# A nanobody against a cupin domain

The target is a cupin type-2 domain-containing protein from Novosphingobium endophyticum.

Target sequence: MPRSDALDFPRGGIQARYIELPKDELLAVYLQQGIPGHDAQGFHRTGTLDLVLLLEGRLRLLLDEGEVVLEPGDVVVQRDTNHAWRAGDDPARCFVVVSRPEDLP

Starting nanobody, numbered sequentially: QVQLQESGGGLVQAGGSLRLSCAASGTTQPFNVMGWYRQAPGKERELVAGININGGTKYADSVKSRFTISRDNAKNTVYLQMNSLKPEDTAVYYCAAIRGGYFFNTYWGQGTQVTVSS

A model of the two together, with the target as the first chain:
């Protein structure tokens, strides 16, 4: 079955995908349209545990307090935080593993 | 398989106009953002214009007032009307499309050459 671009799998499930986050200029056009569950800067919560491996580019994970900067080869685990992603001046290519643990909202 | 196909490139004299089109196939869902990048010889690829599904736009300063981006969501197609063309607009123009949601995907076309002669 084709993979869904939406967060629509049952709790206890897991998905793994390659993604490409657009550079900040284009992400801004995306956010301009008003994305449900996101604020104007792209902060959101997903009720998921996300493992994000950066493959190419540079990636920032923005949090309510501070940020994490990733270089290629770095991994971050995001556990149901209010967060936003930024690729900066170039697209960021990632491998992402997402789960919906039964003990998250 | 999502594919983007550009058309409308070619040779035009300075001061002239061209209209680029980019049609997406392999999907029925519209993209959150469609846009145009260009790359001139020896330069980095730069954003020319982007348009979101609601019609919100962004233009590079160098093309403001001369270029207009538009989209037809029913046809999954984006257009770039290029007026008052200058030799510095000469480049390969690439269509790009972004499907958002939880998993971001960026798709690229193969490019179409625009050459503006003086």

All structures and changes in binding described here were predicted by computation, not measured.

## CDR3 and the edge of CDR2

In trial 1, T106->L in CDR3 was predicted to leave binding about level with the current lead, the starting design. Threonine had packed on target E20 and hydrogen-bonded to its backbone. Leucine bonded backbone to backbone and also reached target P22 and P91, but the extra packing brought no clear benefit and the mutation was dropped.

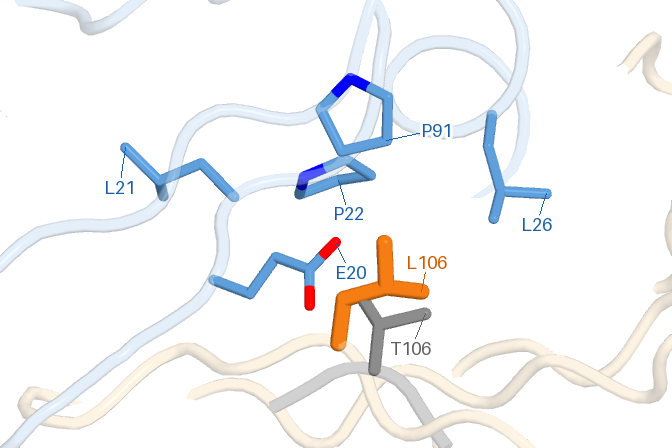
T106->L near target E20, P22 and P91, with the old side chain gray, the new one orange and target residues blue. Each close-up shows one of several predicted models, with close polar atoms joined by dashes; the discussion ignores those that don't recur across predictions.

Under F103->I, in trial 2, predicted affinity went down. This CDR3 phenylalanine had packed on target Q15, R17, I19 and V98 and made a backbone hydrogen bond with target D5. Isoleucine kept only I19, probably because its shorter, branched side chain could not reach across the strands. F103 stayed.

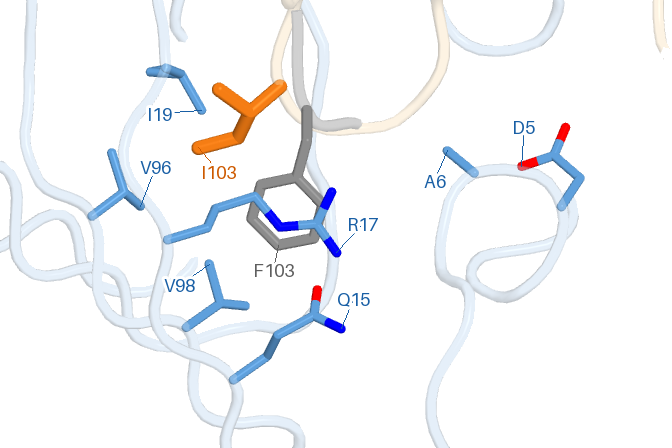
F103->I among target D5, Q15, R17, I19 and V98.

For T106->H, in trial 3, predicted affinity was similar to the current lead's. Histidine packed on target E20, P22 and L26 but lost the hydrogen bond to E20, while binder F104 lost target L27. The changes may have balanced out, and threonine remained.

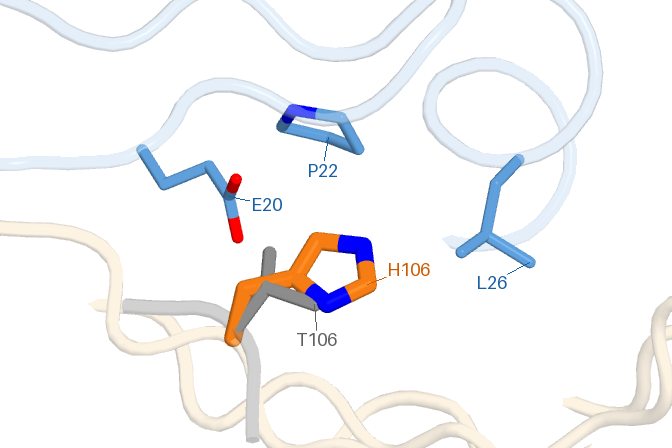
T106->H beside target E20, P22 and L26.

Trial 4's variant, T106->N, was predicted to preserve affinity and was not adopted. Asparagine packed on target E20 without threonine's hydrogen bond, suggesting that this bond contributed little in the starting design.

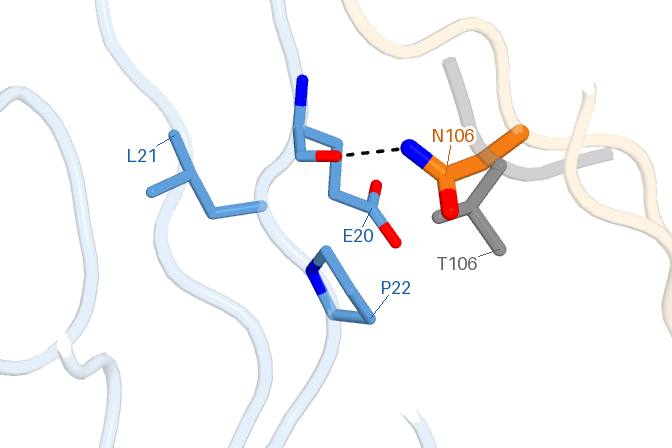
T106->N beside target E20, L21 and P22.

Following I53->K in CDR2, in trial 5, predicted binding was essentially unaltered. Both side chains only grazed target Q33, so the new charge apparently found no partner. The current lead stood.

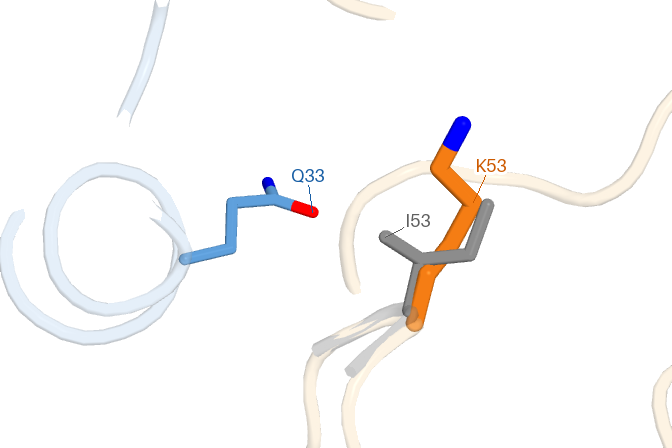
I53->K near target Q33.

## The tip of CDR3

Against the current lead, trial 6's G101->T was predicted to make a better binder. Glycine's backbone had hydrogen-bonded to target Y30; threonine instead bonded backbone to backbone with target D5 and packed on target P36. Binder N32 and G100 now bonded to Y30 and binder I98 packed on it, although binder N54, Y102 and F103 each lost a contact. Replacing flexible glycine may have settled the loop in a more favorable shape. This variant became the current lead.

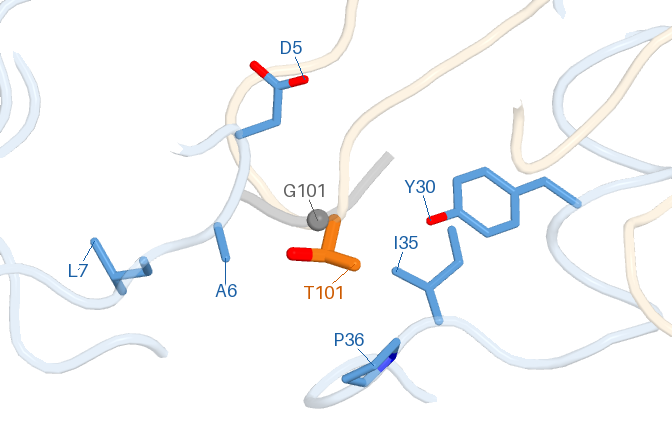
G101->T among target D5, Y30, I35 and P36.

Under F103->E, in trial 7, predicted affinity fell sharply. Phenylalanine had by now been packing on target D5, F9, R17, I19, V96 and V98. Glutamate gave this up and sat near the like charge of target D50, and the loop lost its backbone bonds to D5. Lost nonpolar packing and charge repulsion probably acted together, and the mutation was discarded.

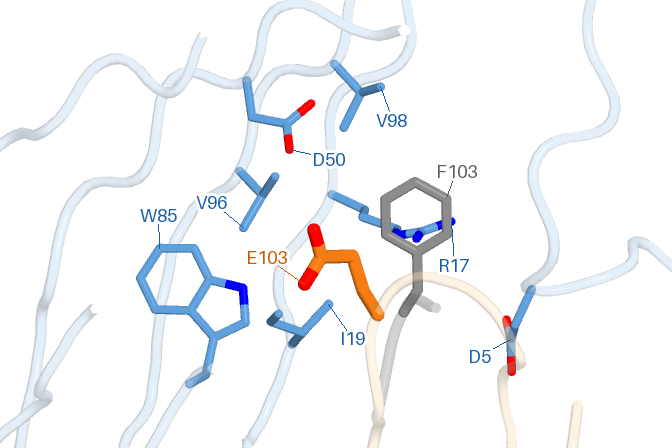
F103->E near target R17, I19, D50, V96 and V98.

## The target helix and the strands beside it

For V33->S in CDR1, in trial 8, predicted affinity was lower than the current lead's. Valine had packed on L26, V29 and Y30 of the target helix, whereas serine touched only Y30. A small polar group seemed a poor cover for this hydrophobic face, despite new packing by binder T101 and F103. Valine was retained.

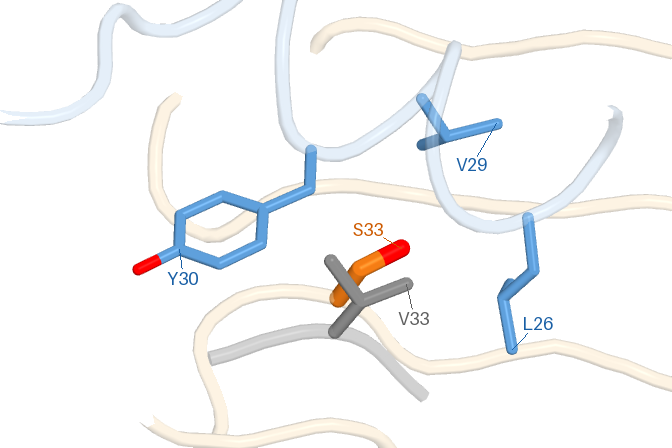
V33->S against target L26, V29 and Y30.

Trial 9's variant, N52->Y in CDR2, was predicted to lower affinity greatly and was set aside. Asparagine had hydrogen-bonded to the backbone of target V29 and packed on V29 and Q33. With tyrosine, no reliable binding arrangement emerged; the ring may have been too large so close to the helix.

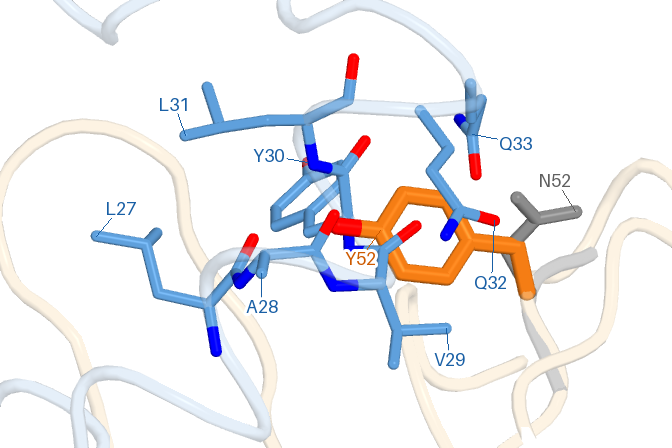
N52->Y laid onto the earlier design's pose, near target V29, Y30, Q32 and Q33.

Following I53->T and F103->M together, in trial 10, predicted binding was enhanced. Where isoleucine had grazed target Q33, threonine hydrogen-bonded to it through both backbone and side chain, and binder N54 packed on it too. Methionine kept target V96 and V98 from phenylalanine's wider patch, while the loop's backbone bonds to target D5 disappeared. Neither mutation could be credited alone, and both entered the current lead.

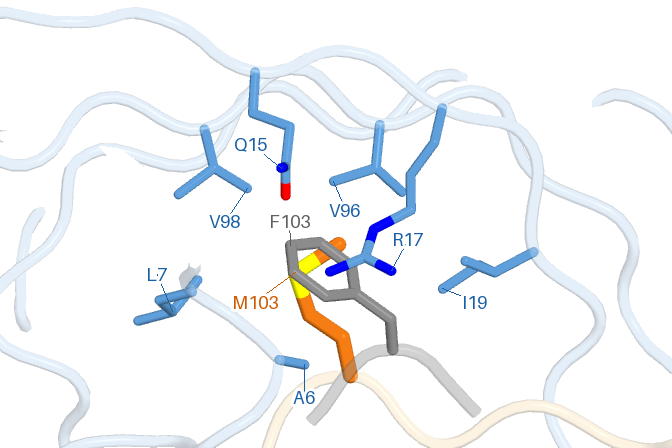
F103->M among target R17, I19, V96 and V98.

## Along CDR3 and back to CDR2

Against the current lead, trial 11's R99->Q in CDR3 was predicted to give a better binder. Arginine had formed a salt bridge with target D5 in the starting design, but by now had no stable target contact, and glutamine made none either. Binder T101 even lost target I35 and H38, so the contacts did not explain the gain. The mutation was carried forward.

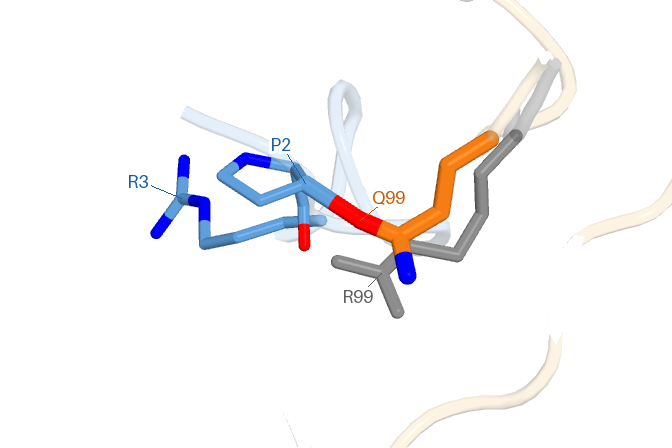
R99->Q near target P2 and R3.

Under M103->F, in trial 12, predicted affinity held steady. Methionine had been packing on target R17 and V98; phenylalanine packed on target L7 and V98. Either nonpolar side chain seemed adequate, which hinted that I53->T had driven the gain in trial 10, although it was never tested alone. Methionine stayed.

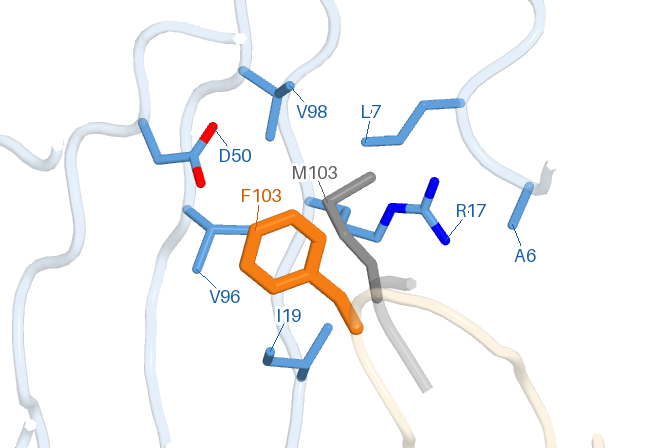
M103->F among target L7, R17 and V98.

For N105->D in CDR3, in trial 13, predicted affinity was far below the current lead's. Both residues packed on target I19 and hydrogen-bonded to the backbone of target E20, and binder Y102 traded one packing contact for new hydrogen bonds. The contacts alone did not account for the fall, but aspartate's negative charge near the acidic E20 was a plausible cause. Asparagine was kept.

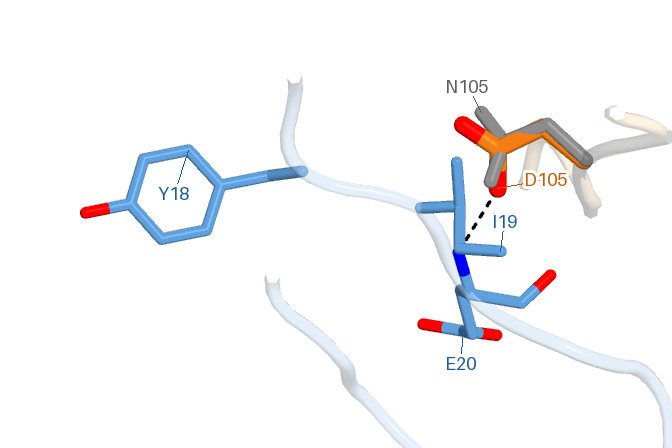
N105->D beside target Y18, I19 and E20.

Trial 14's variant, N54->K in CDR2, was predicted to preserve affinity. Lysine packed on target Q33 as asparagine had, suggesting a tolerant position. Binder Y102 left target H38 for T48, D50 and V98 without clear effect, and the current lead stood.

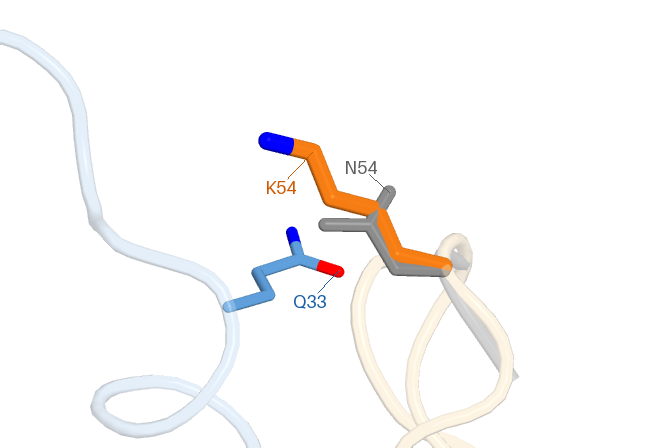
N54->K beside target Q33.

## The flanks of the interface

Following Q29->F in CDR1 together with T106->L, in trial 15, predicted binding was greatly reduced. Neither residue at binder position 29 held a lasting target contact. Leucine again reached target P22 and P91 and kept the backbone bond with target E20, but lacked threonine's additional bond. Binder R45, N52 and Y102 lost contacts with target K23, Q32 and H38, respectively. Because T106->L had been neutral only in an earlier design, the loss could not be assigned to either mutation. Both were dropped.

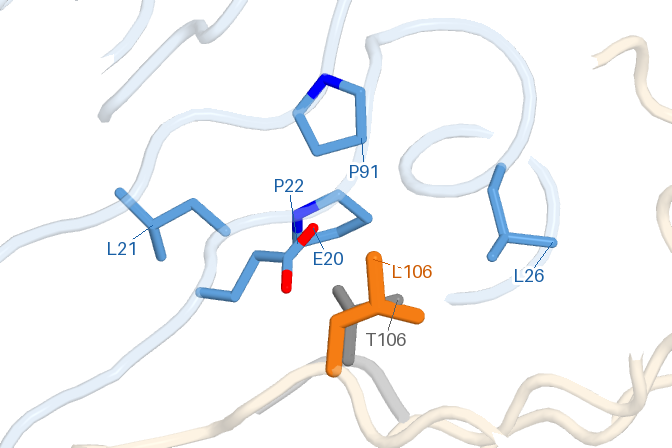
T106->L near target E20, P22, L26 and P91.

Against the current lead, trial 16's T106->F was predicted to make a far poorer binder and was rejected. Threonine had packed on and hydrogen-bonded to target E20, whereas the variant could not be placed on the target with confidence. Phenylalanine may have exceeded the room that smaller residues had found earlier.

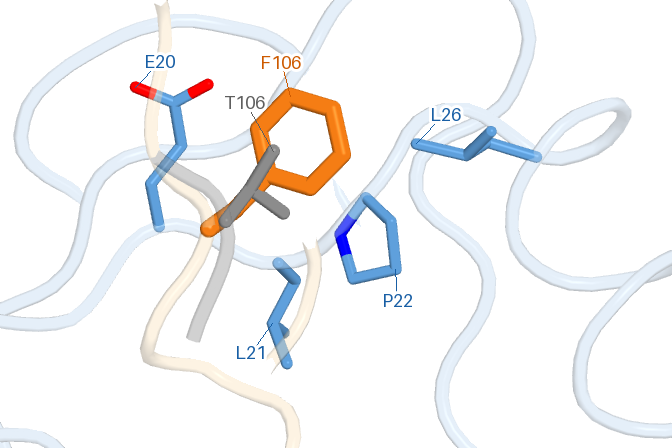
T106->F laid onto the earlier design's pose, near target E20, P22 and L26.

Under N105->F, in trial 17, predicted affinity dropped steeply, and no dependable complex was obtained. Asparagine had touched target I19 and bonded to the backbone of target E20. A bulky ring without polar groups probably fitted this spot badly, and N105 remained.

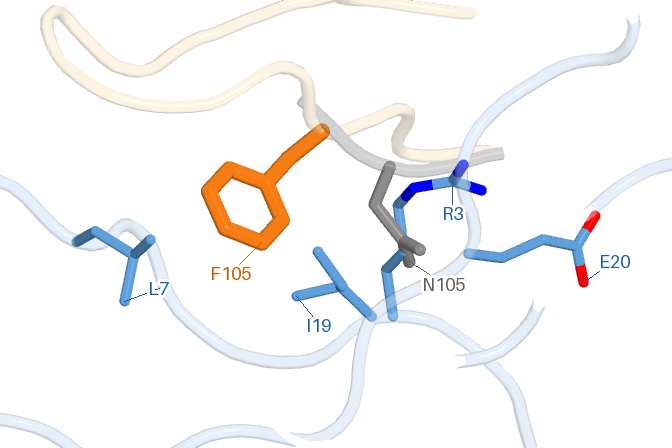
N105->F near target R3, L7, I19 and E20.

For N52->F, in trial 18, predicted affinity was much lower than the current lead's. Phenylalanine packed on target Y30 and Q33 but lost asparagine's hydrogen bonds to target V29 and Q32. The binder shifted, pulling its V33 off target L26 and V29 and its Y37 off target K23. As with tyrosine, ring bulk was the likely problem, and the mutation was not kept.

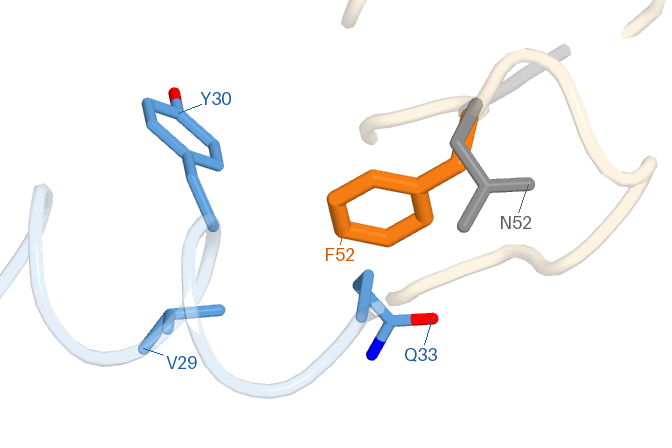
N52->F with the old binder laid onto the new pose, near target V29, Y30 and Q33.

## What the target wants

The best design came from trial 11 and carried I53->T, R99->Q, G101->T and F103->M. It was predicted to bind far better than the start, with moderate confidence in the modelled interface.

Final sequence: QVQLQESGGGLVQAGGSLRLSCAASGTTQPFNVMGWYRQAPGKERELVAGINTNGGTKYADSVKSRFTISRDNAKNTVYLQMNSLKPEDTAVYYCAAIQGTYMFNTYWGQGTQVTVSS

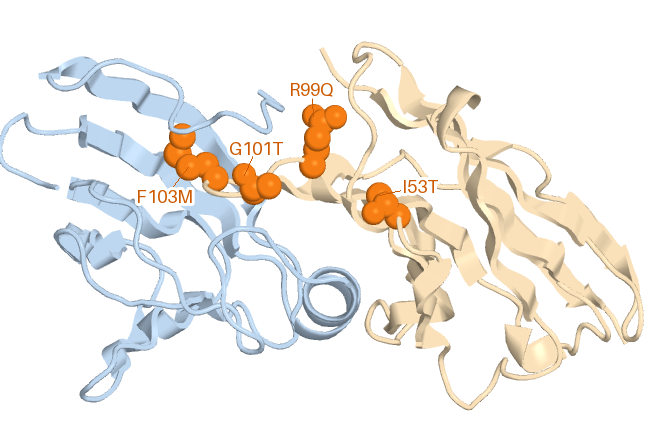
The final complex, with the target pale blue, the binder pale orange and side chains differing from the start as orange spheres.

The predictions favored hydrophobic cover for the target's P22 and helical L26, V29 and Y30, supplied by binder V33, Y37, I98 and F104; of these, only V33 was varied. At the helix end, target Q32 and Q33 suited compact hydrogen-bonding residues, binder N52 and T53. In CDR3, the predictions favored threonine over glycine at 101, glutamine over arginine at 99, and methionine or phenylalanine at 103 to reach target V98. Near target E20, they favored neutral asparagine at binder position 105 and a modestly sized residue at 106.

They disfavored aromatic rings at binder position 52, phenylalanine at 105 or 106, acidic side chains at 103 or 105, isoleucine at 103, serine at 33, and the pairing of Q29->F with T106->L.